# Mutating a minibinder against a PTS EIIA type-4 domain protein

The target is a PTS EIIA type-4 domain-containing protein from an Acidobacteriota bacterium.

Target sequence: MAFGIIVVTHGKTGISMVEAVQNILGQNSRLAAMGLDWDIDFEDAKRELGEIVTEKNNQEGVLIFTDMFGGTPNNIALGFYKKPGVEIVSGVNLPLLIKALTLPEDTTAEEAGQLLKKEIHKTIYIAGDLLG

Starting binder: DEEREFNLRWARSVLDIFLANNPDLSEEQRRTIYEIYEALRDYLRGDISKEELLEALLERATDSPARRFIRVLVIAFGGPDEGTLRVKVRPNQ

Predicted complex (target, then binder):
């Protein structure tokens, strides 16, 4: 079973990203999102994320994407780093999520994090470089 | 080599996940998607050229599920300067 995926972001950004991925790839039960309102209670957010981590963490692990390093979503996610199978990637876009979801099923979350770090540069294109 | 073998496994994973996520496809639609996968697999093996791959994809981009699958393959396997699949579309078409 492939690793679980959780997208944790300020506001509804991650929720919208998951919806977009499912419109492209089809329905996918491995993928969850959690949006943090700007006035969120930190302990409530930790509890909610903990429930999702428990649900999505499996034999291949769980990969948590956050929208930015140093933001509240990332700080809350870091609280789960010592749990077996948890890996955290700070930074996300739609092609990165699709790459993560389509990796071979025996890929662990830790292996996926390292591979996606190498792949991220392939997800950004500058029109001037292509058309110039 | 190791990268080619990983990419072959990745290509198969894309196929399997797409089919699992789209259970309502007809038998004909599944066959077309499988043929698209086979073209990519043959290209990754070096059995056909990039031009032959692109021709096979264009010939089979006949309905929404096939075009969605091709889009997923393009996203999974990178951009223009990495040998990525690119479908050329005229602005007026």
């Amino acid at each position: 079973m492939a690793f679980g995926i959780i997208v944790v972001t300020h506001g509804k950004t991650g929720i919208s990203m998951v919806e977009a991925v499912q419109n492209i790839l089809g329905q996918n039960s491995r993928l969850a999102a959690m949006g943090l309102d700007w006035d969120i209670d930190f302990e409530d957010a930790k509890r909610e994320l903990g429930e999702i981590v428990t649900e999505k963490n499996n034999q291949e692990g769980v990969l948590i994407f956050t929208d930015m390093f140093g933001g509240t979503p990332n700080n809350i996610a870091l609280g789960f780093y010592k749990k077996p199978g948890v890996e955290i990637v700070s930074g996300v876009n739609l092609p990165l999520l699709i790459k993560a979801l389509t990796l071979p099923e025996d890929t662990t979350a830790e292996e996926a994090g390292q591979l996606l770090k190498k792949e991220i540069h392939k997800t950004i294109y500058i029109a001037g470089d292509l058309l110039g | 080599d190791e990268e080619r073998e990983f990419n072959l496994r990745w290509a198969r994973s894309v196929l399997d996940i797409f089919l699992a996520n789209n259970p309502d496809l007809s038998e004909e639609q599944r066959r077309t998607i499988y043929e698209i996968y086979e073209a990519l697999r043959d290209y990754l093996r070096g059995d056909i050229s990039k031009e032959e791959l692109l021709e096979a994809l264009l010939e089979r981009a006949t309905d929404s599920p096939a075009r969605r699958f091709i889009r997923v393959l393009v996203i999974a396997f990178g951009g223009p300067d990495e040998g990525t699949l690119r479908v050329k579309v005229r602005p007026n078409q």

All structures and binding effects here come from computation, not from experiment.

## I75F

With I75F, in binder helix 4, the design is expected to be a stronger binder. Ile75 packs on target Pro95 and Ile98 and hydrogen-bonds through its backbone to Lys99. Phe75 loses that bond but also reaches target Ile24, as do binder Arg71 and Val72 now. The larger ring probably covers this hydrophobic patch better. This variant becomes the running best.

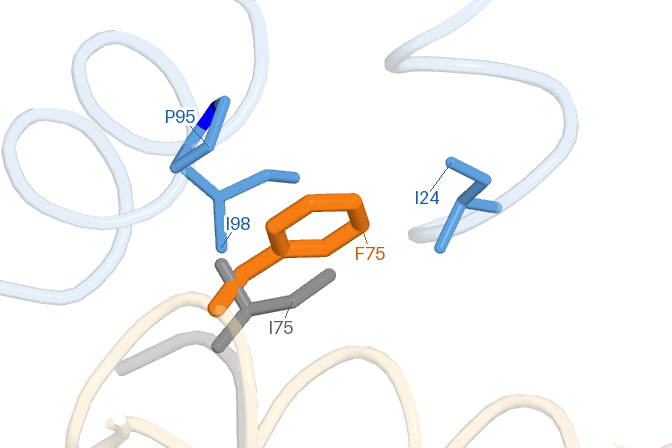
I75F beside target Ile24, Pro95 and Ile98, with the old side chain gray, the new one orange and target residues blue. Dashes in these pictures mark polar contacts in a single prediction; the text follows the consensus of the predictions, so the two can differ.

## F75Y

F75Y is expected to leave binding about the same. Tyrosine keeps target Pro95 and Ile98 but loses Ile24, and its hydroxyl finds no hydrogen-bond partner on the target. Phe75 stays.

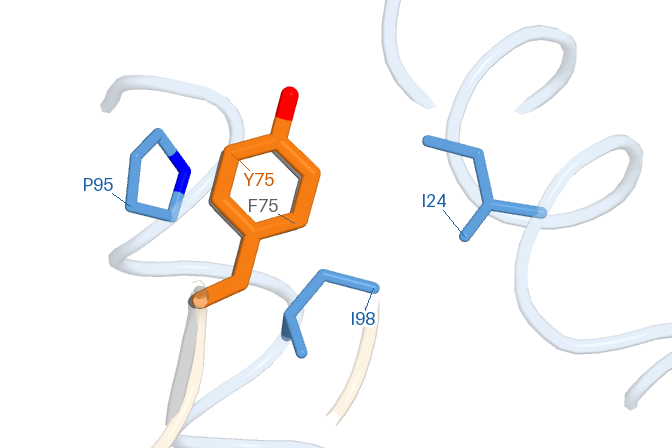
F75Y with target Ile24, Pro95 and Ile98.

## V14T and N21S

Together, V14T and N21S in helix 1 are expected to make a stronger binder. Thr14 rests on target Thr102, as valine does. Asn21 touches target Gly26 and Gln27, bonding to the latter's backbone. The shorter Ser21 packs on Leu25 and Gly26, keeps that bond and adds a backbone-to-backbone one with Gln27. Binder Phe18 also gains target Leu25, and Gly79 bonds to Tyr125. A closer fit against the Gly26 loop may help, though neither mutation is tested alone. Both carry forward.

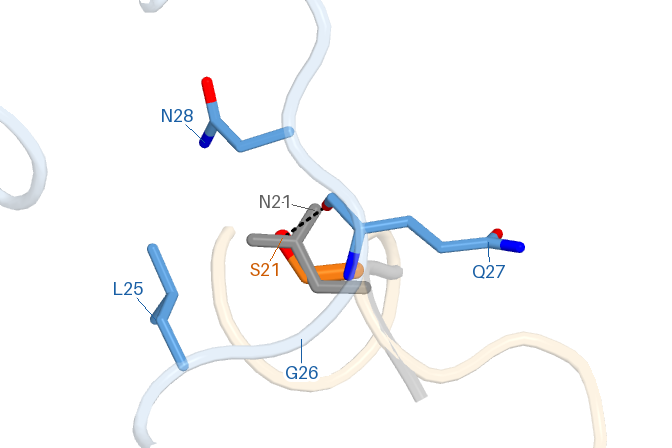
N21S with target Leu25, Gly26, Gln27 and Asn28.

## F6W

The F6W variant is expected to be a comparable binder. Phe6, in helix 1, lies on target Leu103, Pro104 and Leu115. Tryptophan gives up Leu103, while binder Glu82 gains a salt bridge to target Lys122. The running best is unchanged.

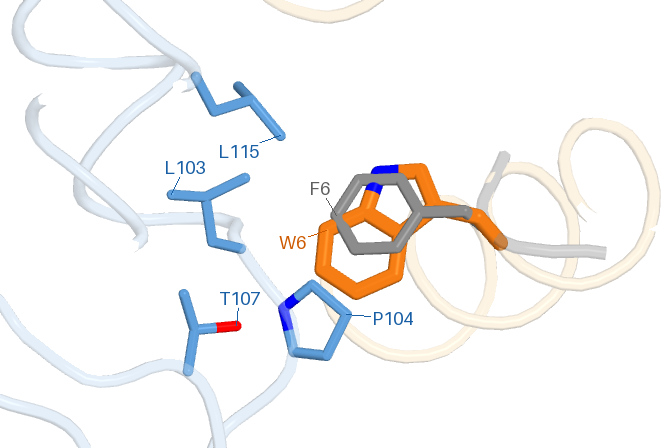
F6W with target Leu103, Pro104, Thr107 and Leu115.

## W10Y and S13V

Combining W10Y and S13V in helix 1 is expected to give a much weaker binder. No reliable bound arrangement emerges, so only the old contacts can guide us. Trp10 packs on target Lys99, Thr102, Leu103, Pro104, Leu115 and Glu119, and hydrogen-bonds to Thr102. Ser13 bonds to the backbone of target Thr102 and Leu103. Tyrosine changes the ring's shape and valine has no hydroxyl, so either could be responsible. Neither is kept.

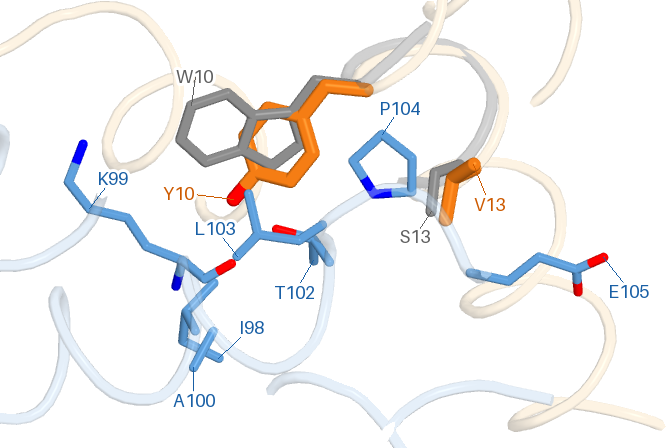
W10Y and S13V laid onto the earlier design's pose, near target Lys99, Thr102, Leu103 and Pro104.

## T14E, V72F and V89F

A much weaker binder is expected from T14E, V72F and V89F, and the model cannot place it with confidence. Glu14 would bring a charge against target Thr102, and Phe72 might crowd target Ile24 and Leu25, where the compact Val72 fits. Val89, in helix 5, has no steady target contact. The causes cannot be separated, and the variant is dropped.

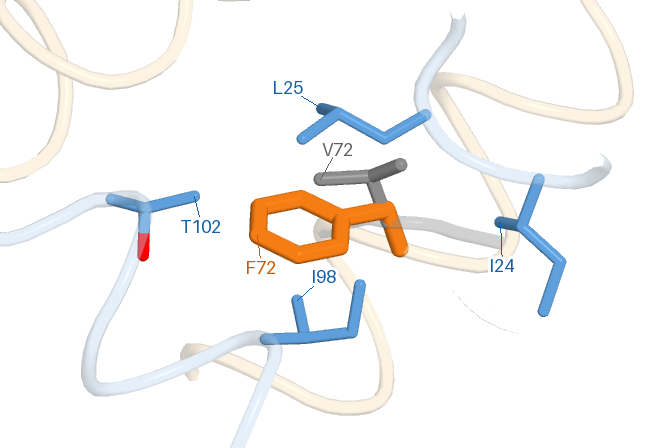
V72F laid onto the earlier design's pose, near target Ile24, Leu25, Ile98 and Thr102.

## W10L

W10L alone is expected to be a much weaker binder. Leucine touches only target Thr102 and Leu103, losing the rest of tryptophan's footprint and its hydrogen bonds. Binder Phe6 also loses target Leu103, and new contacts from binder Arg68 and Ala76 do not compensate. Hydrophobicity is apparently insufficient: the indole offers both a broad face and an NH donor. Trp10 stays.

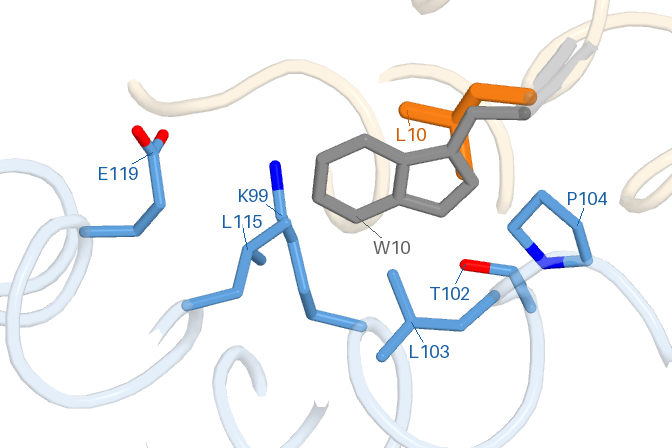
W10L with target Lys99, Thr102, Leu103, Pro104, Leu115 and Glu119.

## I17V, R71I and P80V

The variant carrying I17V, R71I and P80V is expected to be a stronger binder. In helix 1, Val17 keeps target Leu25 but gives up Thr102. In helix 4, Ile71 takes over arginine's contact with target Ile24. In the following loop, Val80 keeps target Tyr125 but lacks proline's contact with Lys122. Binder Phe75 shifts from target Ile24 to Leu94. An uncharged side chain may suit Ile24 better, but the contacts do not clearly explain the gain. All three enter the running best.

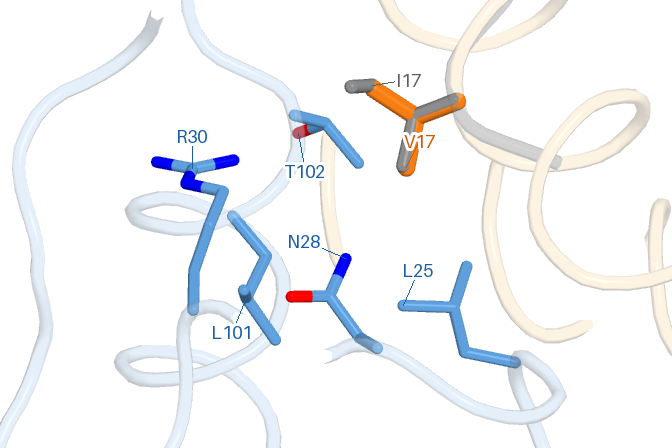
I17V with target Leu25, Asn28, Leu101 and Thr102.

## W10L and E82K

Pairing W10L with E82K is expected to yield a weaker binder. Leu10 again reaches only target Thr102 and Leu103, and binder Phe75 loses target Leu94. Neither glutamate nor lysine at position 82, in helix 5, contacts the target steadily, so the missing tryptophan is the likelier cause. Both are discarded.

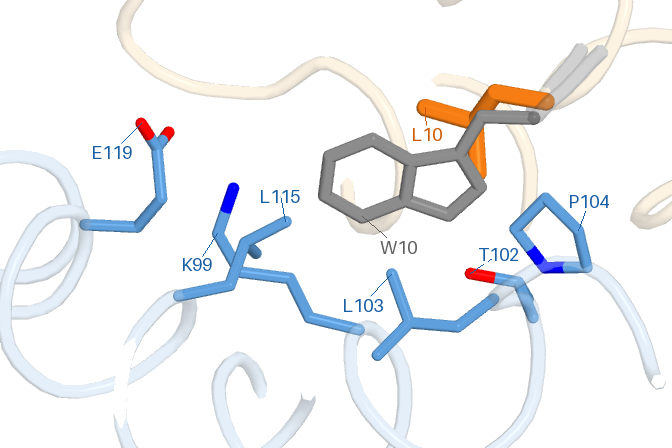
W10L with target Lys99, Thr102, Leu103 and Glu119.

## W10L on the updated design

On the current running best, W10L by itself is expected to be a much weaker binder. The hydrogen bonds from position 10 to target Thr102 disappear, binder Phe6 loses target Leu103, and Phe75 loses Leu94. Tryptophan seems to help seat both helices, and it is retained.

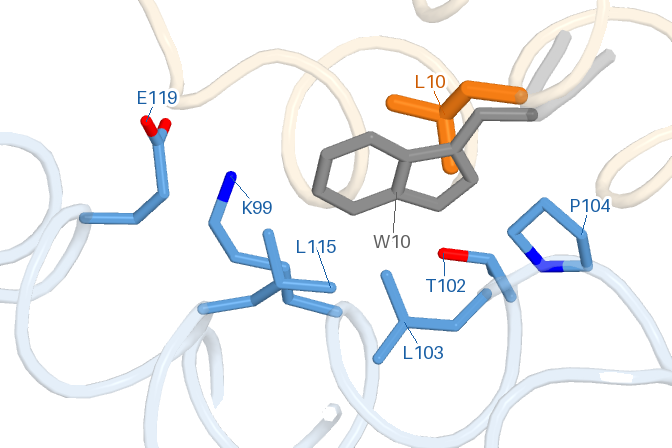
W10L with target Thr102, Leu103, Pro104 and Leu115.

## F6W on the updated design

Here F6W is expected to make a binder of similar strength. The larger ring keeps target Pro104 and Leu115 and again misses Leu103. Extra bulk seems tolerated but unrewarded, so Phe6 remains.

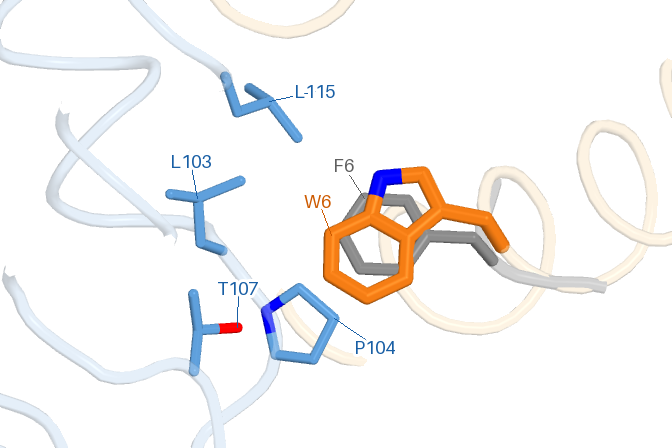
F6W beside target Leu103, Pro104 and Leu115.

## E2A

No real change in binding is expected from E2A. This position at the start of helix 1 has no steady target contact with either side chain, so removing its charge probably matters little. Glu2 stays.

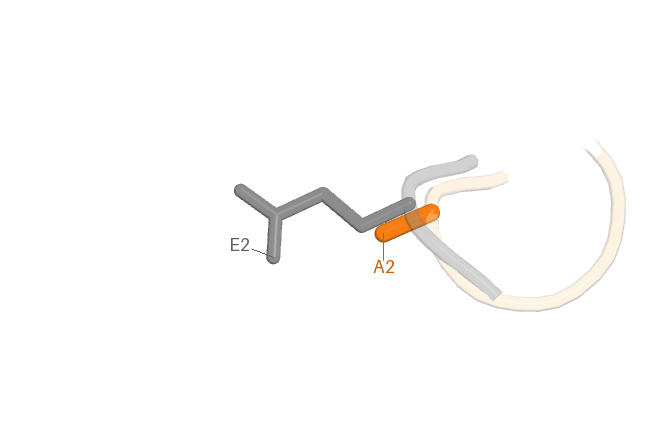
E2A, with no target residue close enough to draw.

## S64D and V72T

With S64D and V72T in helix 4, the design is expected to be an equally good binder. Position 64 makes no lasting target contact before or after. Val72 packs on target Ile24 and Leu25, whereas the similarly shaped but more polar threonine only grazes them, Ile98 and Thr102. Binder Phe75 regains target Ile24, perhaps compensating. Neither mutation is adopted.

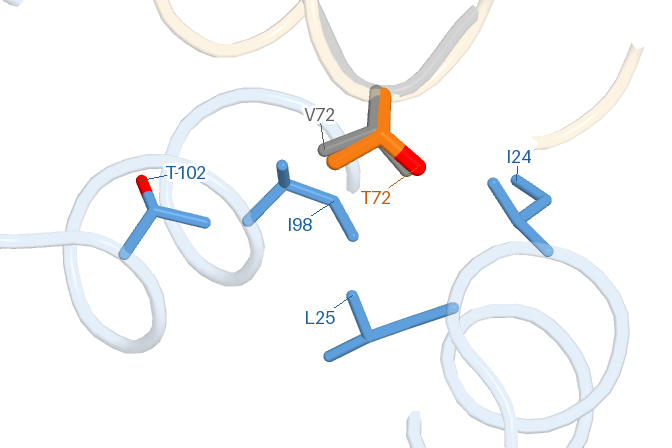
V72T with target Ile24, Leu25, Ile98 and Thr102.

## W10L, S21N and F75I

W10L, S21N and F75I together are expected to produce a weaker binder. Leu10 shows its familiar reduced footprint, and binder Phe6 loses target Leu103 and Leu115. Asn21 extends to target Asn28, while Ile75 trades target Leu94 for a backbone bond to Lys99. Earlier variants suggest that losing Trp10 could suffice to explain the decline. The running best stands.

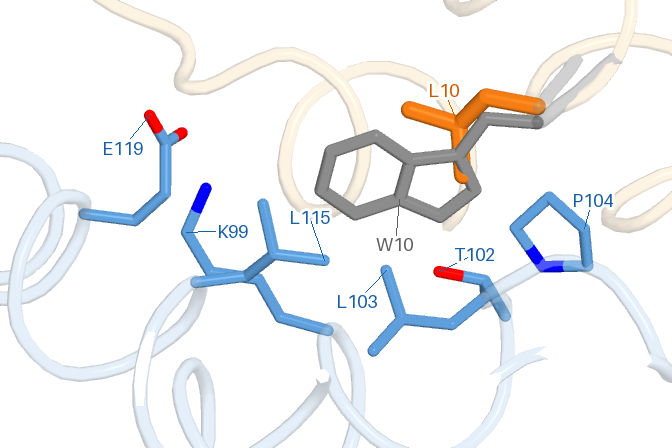
W10L among target Lys99, Thr102, Leu103 and Leu115.

## F75I, V80N and K88L

The combination of F75I, V80N and K88L is expected to bind about as well as the running best. Ile75 again exchanges target Leu94 for the Lys99 bond, and binder Ile71 loses target Ile24. Asn80 replaces packing on target Tyr125 with a hydrogen bond to Lys122. Position 88, in helix 5, has no steady contact either way. Phe75 thus looks dispensable in this setting, possibly because the new bonds offset lost packing. None is carried forward.

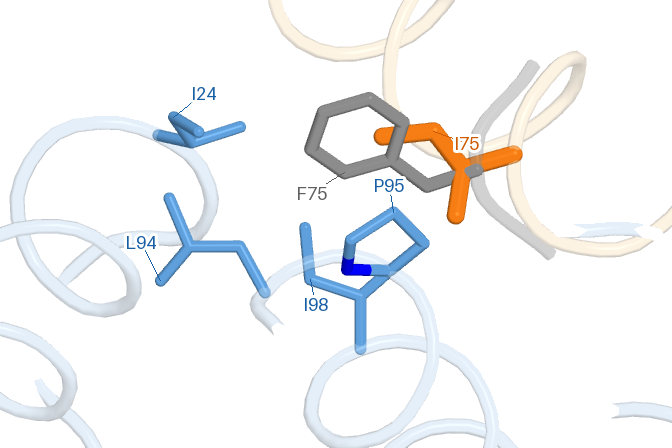
F75I with target Ile24, Leu94, Pro95 and Ile98.

## S21Q, R68L and I71M

Introducing S21Q, R68L and I71M is expected to give a much weaker binder. The longer Gln21 touches only target Gly26, losing Leu25 and the bonds to Gln27. Leu68, in helix 4, still packs on target Ile24 but cannot make arginine's hydrogen bonds to the Asn23 and Ile24 backbone. Met71 keeps target Ile24, while binder Phe18 loses Leu25. The lost hydrogen bonds are a plausible cause, though no mutation is isolated. The variant is set aside.

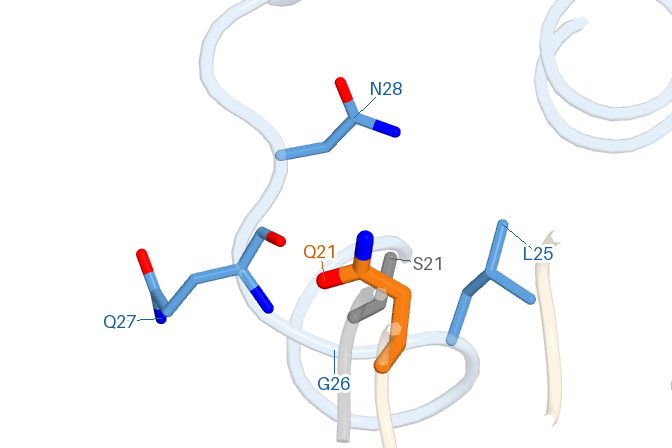
S21Q with target Leu25, Gly26, Gln27 and Asn28.

## F18G, R68E and F75Q

F18G, R68E and F75Q are expected to leave a much weaker binder, with no dependable docking position. Glycine removes the ring lying on target Leu25 and may destabilize helix 1. Glutamate cannot donate arginine's hydrogen bonds, and glutamine brings a polar group to target Leu94, Pro95 and Ile98. Any of these could contribute, and none is kept.

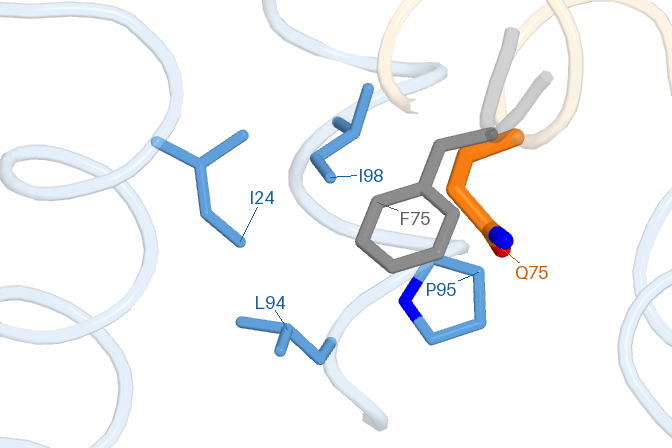
F75Q with target Ile24, Leu94, Pro95 and Ile98.

## What this target wants from a binder

The best design overall carries V14T, I17V, N21S, R71I, I75F and P80V. It has a confidently modelled interface and is expected to be a much stronger binder than the starting design.

Final binder: DEEREFNLRWARSTLDVFLASNPDLSEEQRRTIYEIYEALRDYLRGDISKEELLEALLERATDSPARRFIIVLVFAFGGVDEGTLRVKVRPNQ

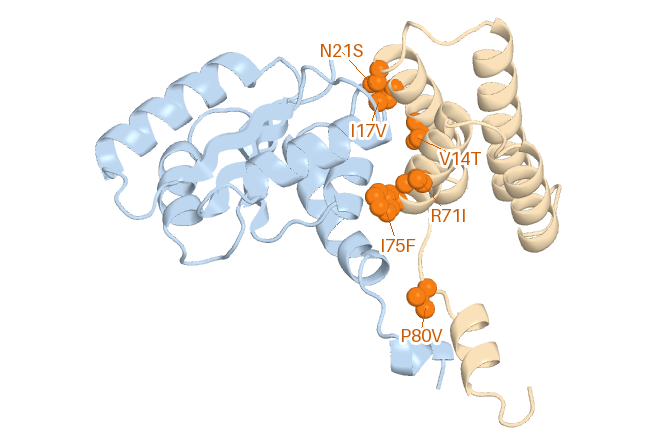
The final complex, with the target pale blue, the binder pale orange and side chains that differ from the start as orange spheres.

The predictions most clearly favor tryptophan at binder position 10, spanning the surface from target Lys99 to Glu119 and hydrogen-bonding to Thr102. Beside it, position 6 accepts phenylalanine or tryptophan, Ser13 bonds to the target backbone, and Arg9 pairs with target Asp106, though Arg9 is never varied.

They also favor hydrophobic cover for target Ile24, Leu25, Leu94, Pro95 and Ile98, supplied by binder Val17, Phe18, Ile71, Val72 and Phe75. Tyrosine serves about equally at 75. Around that patch, binder Ser21 and Arg68 hydrogen-bond to the target backbone, although the evidence for them comes from combined mutations.

Above all, the predictions argue against shrinking Trp10 to leucine. More tentatively, they disfavor removing backbone-binding groups, lengthening position 21 to glutamine, placing charge at 14 or bulk at 72, and stripping the rings from 18 and 75 together.